User: A lysine on one of the target's strands, met by a cluster of binder aspartates, marks this site. The target is a peptidase S24/S26A/S26B/S26C domain-containing protein from Candidatus Firestonebacteria, and the binder is a 70-residue minibinder.

Target: MTGHRPICFMGDFPGVNKKIARDIIADEIINKGSIRIKVFGGSMSPTIRANSKIKIINSKQVKVGSIICYKTRSWFLIHRITGMNNKTGLITVEGDSKDSVVHKINKSDIIGVVEENMYNKIMHVVSKVERSLNIRP

Starting binder: MSKFEKLKAKIREWKSKFKNLPPGGKLTVYLDKDGDIVFMYSVNGKPILVIPFPPEEYGGNADGLEELNQ

Modelled complex:
Amino acid sequence: MTGHRPICFMGDFPGVNKKIARDIIADEIINKGSIRIKVFGGSMSPTIRANSKIKIINSKQVKVGSIICYKTRSWFLIHRITGMNNKTGLITVEGDSKDSVVHKINKSDIIGVVEENMYNKIMHVVSKVERSLNIRP
Amino acid sequence: MSKFEKLKAKIREWKSKFKNLPPGGKLTVYLDKDGDIVFMYSVNGKPILVIPFPPEEYGGNADGLEELNQ
């Protein structure tokens, strides 16, 4: 562990085969247009709290500010788009929590967009205030 | 469709998605505090995927738990 707590997705347990769960998520998004899941971790805290339920919609229409579900080599992660580079096609993603790390992904890695409710939008404002008060060294 | 038939259909559908479980894999179905029917896939006791269904999707409501246990 790199000093960050494992946060905000459906668990990242080393040594556990996730293929069935990965296939179910992908198939449900493709075939039914959406899936509801319970999230683990808190990388999107306070916007999306650990153990809360979210809905992921089959869409790749995204913008800065969108919360997305995207594939990694081993699993899926849920983060917010914080930047889009039209020249390279790279998308910058980051969790809403102050301890989250920045990742860069391709648009092709996106499998869905998280449907936000009013609570999520309000708590996103809270997360921005928390970050602005925490000036980096 | 009656609420028991909707529930049975939902359970049957989701059980079929998990029919080829790896060693240590387990599917648990339970009713949570919000009245959702929850399908929890775990491996060696660790939850991997947790999928909630609200009452309208299985024909129930928050106070229908006793009927599910019959």

How do they fit together?

Advisor: Every structure and outcome here is a computed prediction, untested by experiment. That lysine is target Lys53. The binder's third strand pairs with the target's backbone at Lys38, while its first helix lies against target Ile24 and Glu28. Each binder mutant is compared with the incumbent, the best design so far.

User: Leu31, in the first strand, has no steady target contact. Describe the change in predicted affinity resulting from Leu31Lys.

Advisor: Predicted affinity rises sharply, and this mutant becomes the incumbent. Lys31 has no steady contact either, but binder Glu57 gains a salt bridge with target Arg36, so the benefit may be indirect.

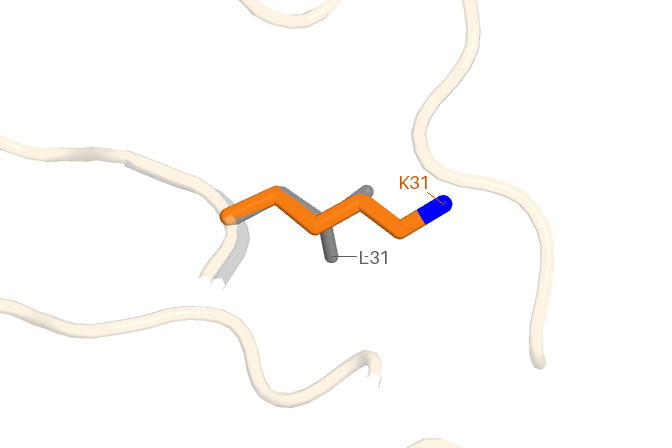
Leu31Lys, with the old side chain gray and the new orange; target residues, blue in other close-ups, are too distant to appear. Throughout, dashed lines are the polar contacts of just the one model drawn; the text counts only contacts that most of the models share.

User: Leu49, in the third strand, rests against target Ala21, Ile24 and Ile25. How's binding affected by Leu49Ser?

Advisor: Very negatively, in the prediction, and no reliable pose emerges. Serine is probably too small and polar for this hydrophobic patch.

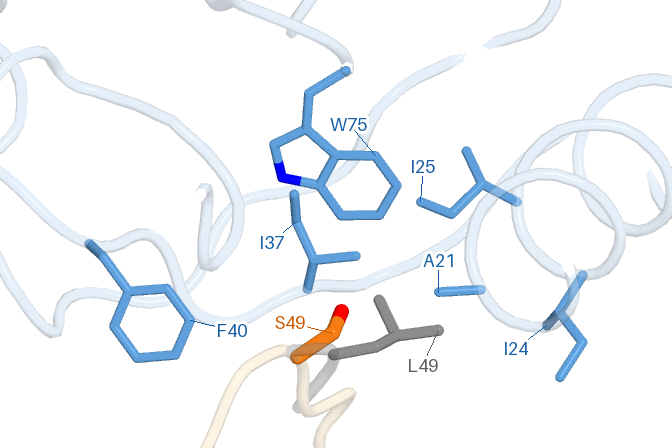
Leu49Ser overlaid on the earlier pose, near target Ala21, Ile24 and Ile25.

User: Asp32 pairs with target Lys53, and Ile51 grazes target Ile35 and Arg36. Does the binder bind better with Asp32Ser and Ile51Asp?

Advisor: No, it is predicted to bind far worse, and its placement is uncertain. Removing a salt bridge or putting a charge beside target Ile35 could each be responsible.

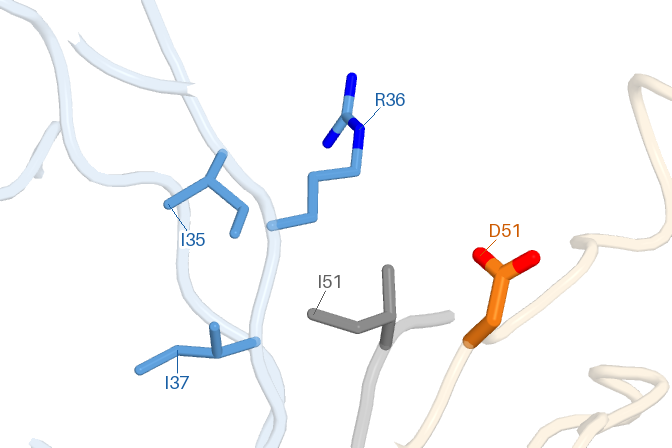
Ile51Asp overlaid on the earlier pose, near target Ile35, Arg36 and Ile37.

User: Val50 makes a backbone hydrogen bond with target Lys38 and contacts both it and Phe40. What does Val50Glu do to predicted affinity?

Advisor: It holds steady, so the incumbent stays. Glu50 keeps its Lys38 contacts but leaves Phe40, and the salt bridge to target Arg36 disappears. The backbone bond, which either residue can supply, may explain the tolerance.

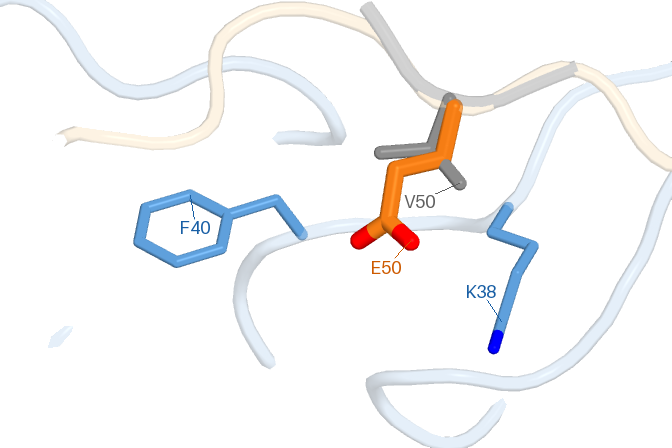
Val50Glu beside target Lys38 and Phe40.

User: Glu13 forms a salt bridge with target Lys32, and Lys46 leans on target Phe13. How's binding affected by Glu13Leu with Lys46Tyr?

Advisor: Predicted binding suffers badly. Tyr46 still meets Phe13, but Leu13 has no steady partner. The lost charge pair is a plausible cause, though neither substitution is isolated.

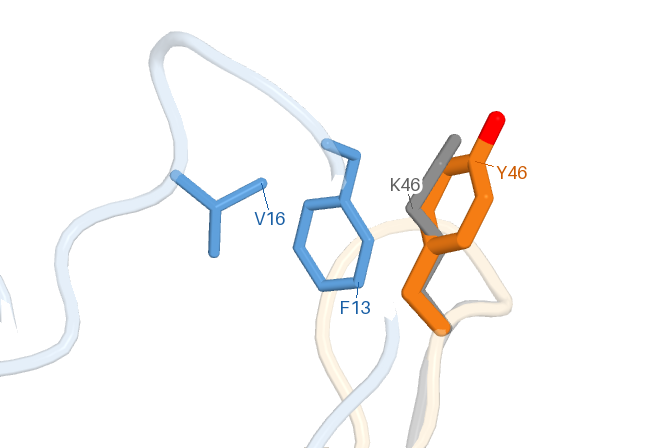
Lys46Tyr beside target Phe13 and Val16.

User: Asn20, in a loop, brushes target Ile20. Is binding better with Asn20Tyr?

Advisor: No, it is predicted to be worse. Tyrosine also only brushes Ile20, while binder Phe18 loses target Ile20 and Ile24, and binder Ile48 loses target Trp75. The ring seems to disturb packing without adding any.

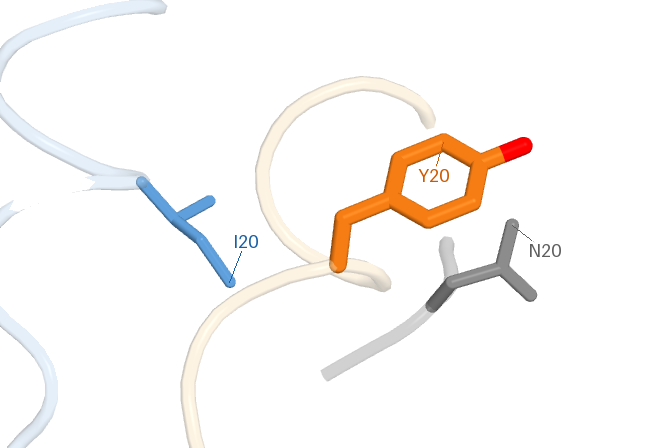
Asn20Tyr beside target Ile20.

User: Leu21 skims target Ile20, and Leu49 covers target Ala21, Ile24 and Ile25. Describe the change in predicted affinity from Leu21Met with Leu49Phe.

Advisor: It falls steeply. Met21 reaches target Ile20 and Ala21, but Phe49 loses Ile24, and binder Phe18 leaves Ile20. An aromatic ring may fit this patch poorly, although methionine could share the blame.

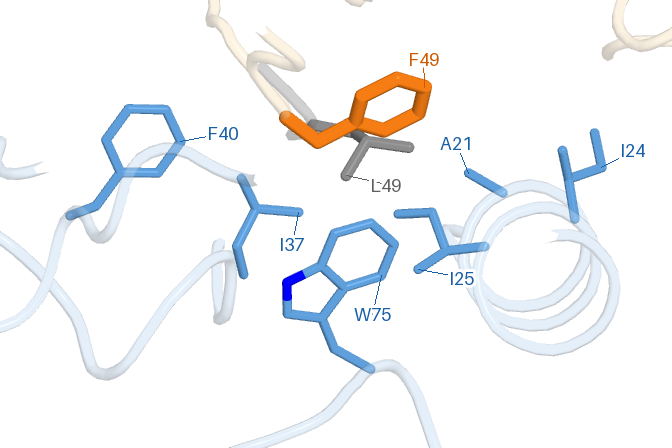
Leu49Phe among target Ala21, Ile24, Ile25 and Ile37.

User: Pro47, early in the third strand, sits against target Phe40. How's binding affected by Pro47Asn?

Advisor: Negatively, as modelled. Asn47 still touches Phe40, but the binder shifts and loses contacts with target Val16, Ile20 and Ile24. Proline's rigid ring may help position the strand.

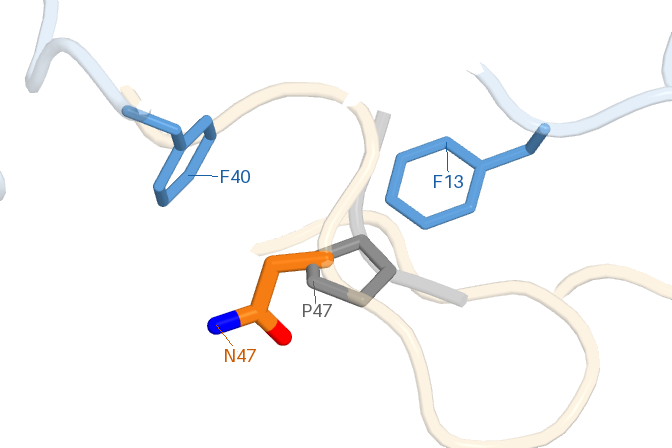
Pro47Asn beside target Phe13 and Phe40.

User: In the first helix, Glu13 pairs with target Lys32, while Lys17 pairs with target Glu28 and touches Ile24. Is binding better with Glu13Asp and Lys17Asn?

Advisor: No, the prediction is far worse, with no dependable pose. The shorter side chains may not reach their partners, and asparagine also gives up lysine's charge.

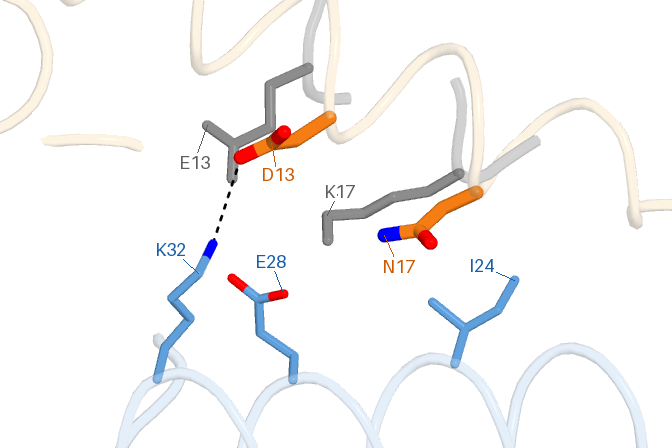
Lys17Asn and Glu13Asp with target Ile24, Glu28 and Lys32.

User: Leu21 has only a glancing contact with target Ile20, as does Ile51 with target Ile35 and Arg36. What happens to predicted affinity with Leu21Pro and Ile51Val?

Advisor: It rises, and both substitutions enter the incumbent. Pro21 remains at the fringe of Ile20, Val51 settles against Ile35, and binder Ile48 gains target Met10. Valine may seat the strand better, or proline may stiffen the loop.

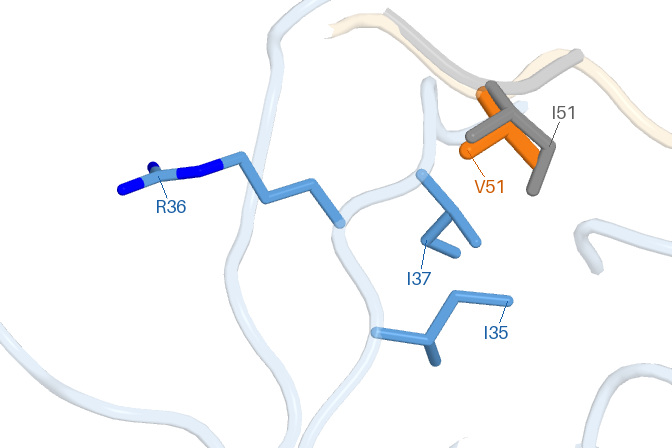
Ile51Val beside target Ile35, Arg36 and Ile37.

User: Asp32 pairs with target Lys53, and Pro52 contacts target Arg36, Ile37 and Lys53. How's binding affected by Asp32Glu with Pro52Glu?

Advisor: It isn't, really, in the prediction, and neither is kept. Both glutamates pair with Lys53, and Glu52, having the amide hydrogen that proline lacks, bonds to Arg36's backbone. Binder Lys10 gains target Glu28 while binder Glu13 loses target Lys32, so gains and losses may cancel.

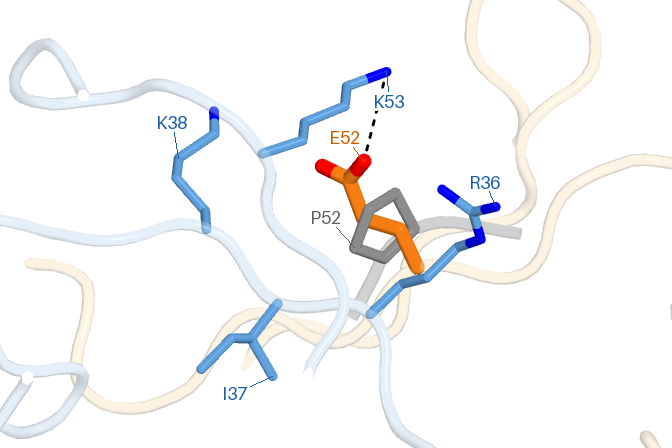
Pro52Glu beside target Arg36, Ile37, Lys38 and Lys53.

User: Ile48 nestles against target Met10, Phe13 and Val16, and Glu57 pairs with target Arg36. Is binding better with Ile48Phe and Glu57Leu?

Advisor: No, it is expected to be far worse, and the binder cannot be placed reliably. Phenylalanine may crowd its neighbours, and leucine cannot form the salt bridge.

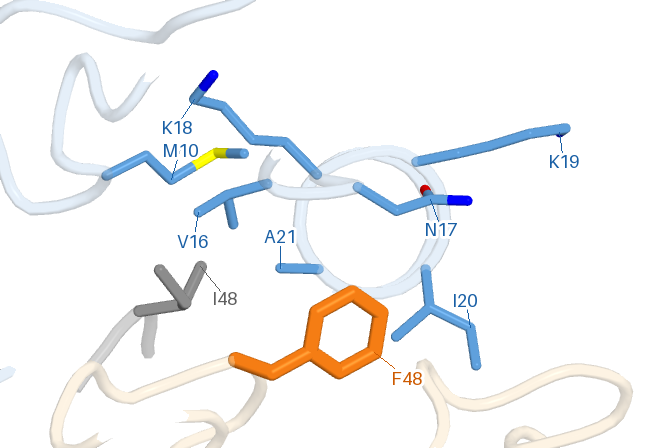
Ile48Phe overlaid on the earlier pose, near target Met10, Val16 and Asn17.

User: Phe4, in the first helix, has no steady target partner, while Pro52 meets target Arg36, Ile37 and Lys53. Describe the change in predicted affinity from Phe4Leu with Pro52Val.

Advisor: It rises, making this mutant the incumbent. Leu4 finds no partner, while Val52 bonds to Arg36's backbone and contacts Arg36 and Lys53. Binder Lys10 again gains its salt bridge as Glu13 loses its own. Longer strand pairing plausibly helps, but Glu52 makes that bond without a net gain, so valine's strand preference or Leu4 may matter too.

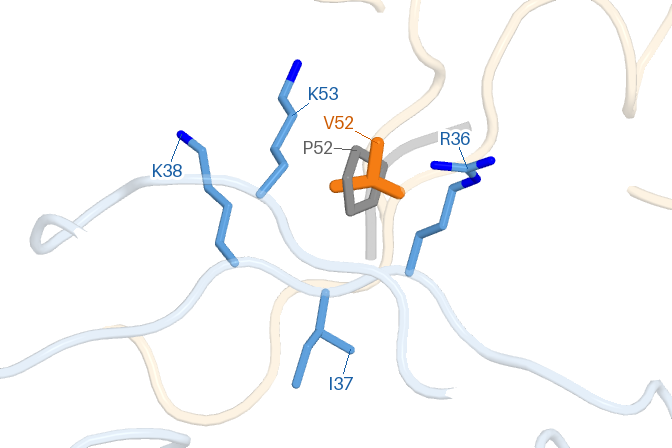
Pro52Val beside target Arg36, Ile37, Lys38 and Lys53.

User: Val51 touches target Ile35, and Glu57 pairs with target Arg36. How's binding affected by Val51Leu with Glu57Trp?

Advisor: Very negatively, by prediction. Leu51 keeps Ile35, but Trp57 merely grazes target Lys32. Losing the Arg36 salt bridge is a likely cost, though leucine may contribute.

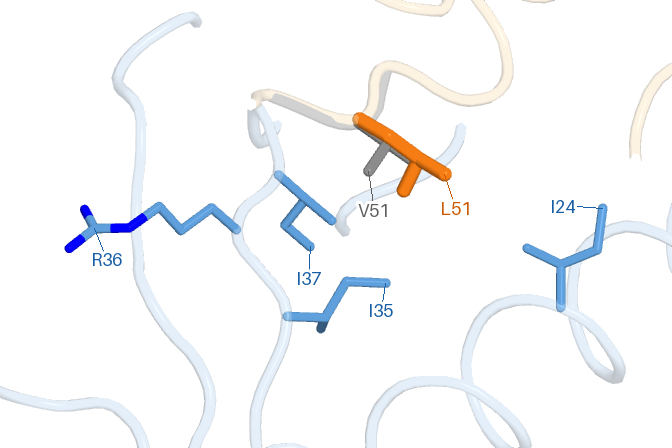
Val51Leu among target Ile24, Ile35, Arg36 and Ile37.

User: Pro47 lies against target Phe40, and Pro54, in a loop, against target Arg36. Is binding better with Pro47Val and Pro54Ser?

Advisor: No, predicted binding is worse. Val47 retains Phe40, while Ser54 hardly reaches Arg36, which gains a salt bridge from binder Asp36. Lost rigidity at either proline may outweigh that gain.

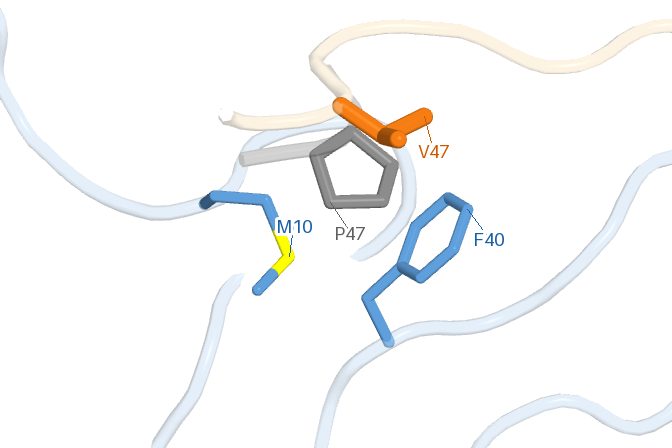
Pro47Val beside target Met10 and Phe40.

User: Pro21 now skims target Asn17, and Val51 contacts target Ile35. How does predicted affinity change with Pro21Asn and Val51Phe?

Advisor: It falls. Asn21 meets target Asn17 and Ile20, and Phe51 spreads across target Ile24, Ile25, Ile35 and Ile37. However, binder Leu49 loses Ile24 and Ile25, suggesting that the ring competes for an already occupied surface.

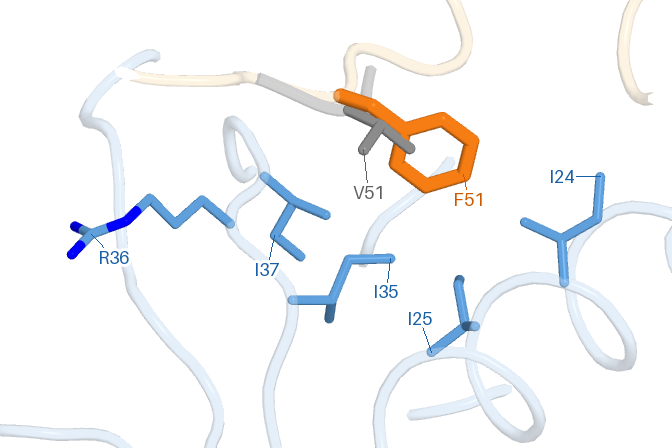
Val51Phe among target Ile24, Ile25, Ile35 and Ile37.

User: Leu27, in the first strand, makes no lasting target contact. How's binding affected by Leu27Val?

Advisor: Hardly at all, as computed, so the incumbent stands. Contacts with target Ile24 and Val16 appear elsewhere, but Val27 stays out of the interface, which probably explains the tolerance.

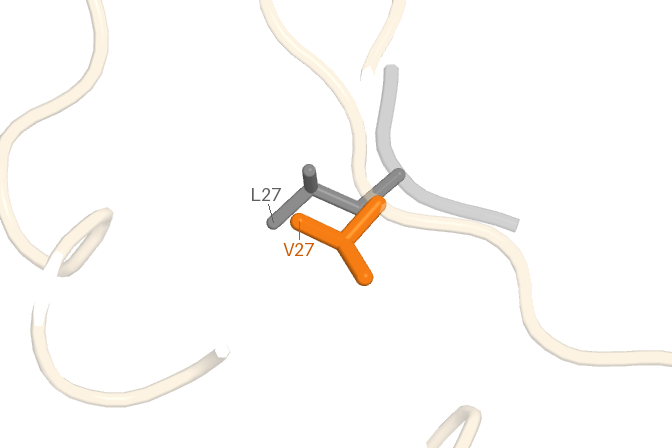
Leu27Val, with no target residue near enough to draw.

User: Pro21 brushes target Asn17, and Phe53, in the third strand, has no steady target contact. Is binding better with Pro21Ile and Phe53Met?

Advisor: No, modelled binding is worse. Neither new residue holds a target contact, yet the pose shifts, and target Glu28 trades binder Lys10 for Lys17. The cause may lie in the binder's own loop shape or packing.

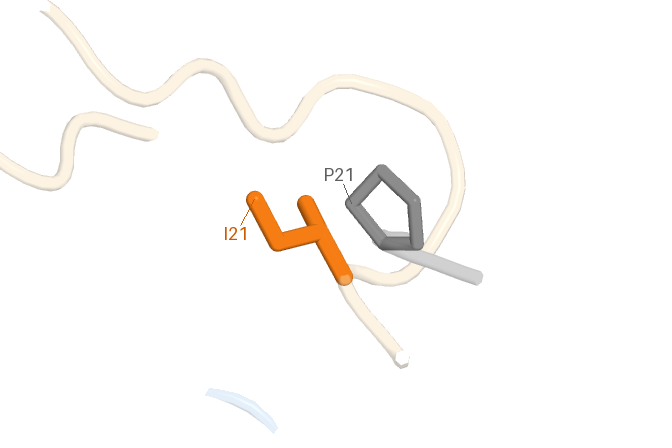
Pro21Ile, with the old binder overlaid on the new pose and no target residue near enough to draw.

User: Val50 bonds to target Lys38's backbone and touches both it and Phe40. Describe the change in predicted affinity from Val50Tyr.

Advisor: It falls. Tyr50 keeps the same partners, and although binder Lys17 loses target Ile20, other contacts form. The contacts don't explain this result.

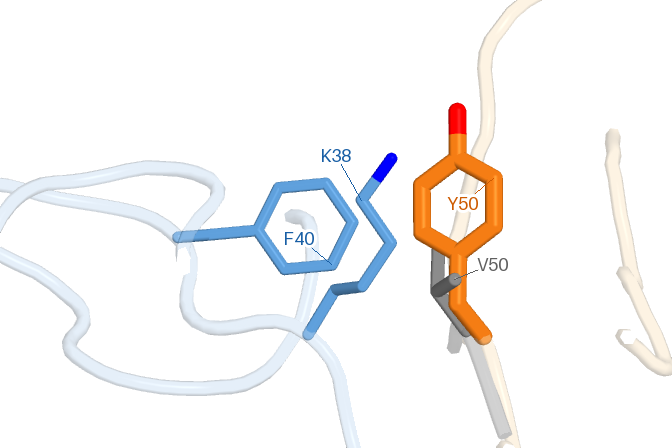
Val50Tyr beside target Lys38 and Phe40.

User: Which design is best overall, and what does this target want?

Advisor: The best carries Phe4Leu, Leu21Pro, Leu31Lys, Ile51Val and Pro52Val. It is predicted to bind far better than the start, with a confidently modelled interface.

Final binder: MSKLEKLKAKIREWKSKFKNPPPGGKLTVYKDKDGDIVFMYSVNGKPILVVVFPPEEYGGNADGLEELNQ

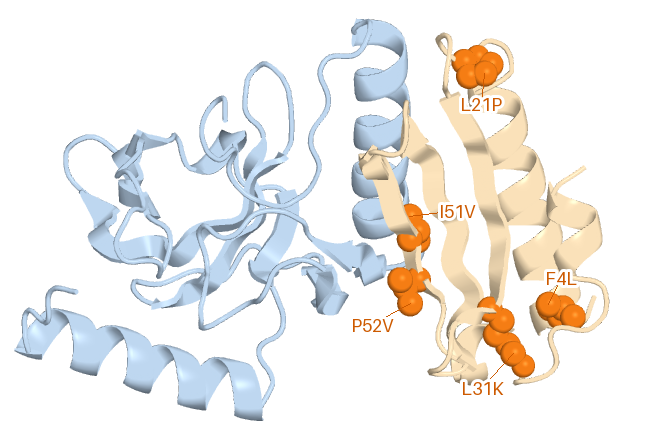
The final complex, with the target pale blue, the binder pale orange and side chains that differ from the start as orange spheres.

The predictions favor a binder strand whose Val50 and Val52 pair with the target's backbone at Lys38 and Arg36. Along it, they favor moderately sized aliphatic side chains: Ile48 against target Phe9 and Phe13, Leu49 against target Ala21, Ile24 and Ile25, and Val51 against target Ile35. Binder Trp14 and Phe18 cover the target's helix around Ile24, though no mutant tests them.

Around that core, they favor complementary charges: binder Asp32, Asp34 and Asp36 at target Lys53, binder Glu57 at target Arg36, and a helix lysine at target Glu28. They also prefer proline at binder position 47, possibly proline at 21, and lysine at 31 despite its lack of direct contact.

In the binder, they disfavor serine at 49, asparagine at 47 and tyrosine at 20 or 50. Less certainly, because the evidence comes from paired substitutions, they disfavor phenylalanine at 48, 49 or 51, aspartate at 51, replacing Glu13 or Lys17, and removing the charge at 57.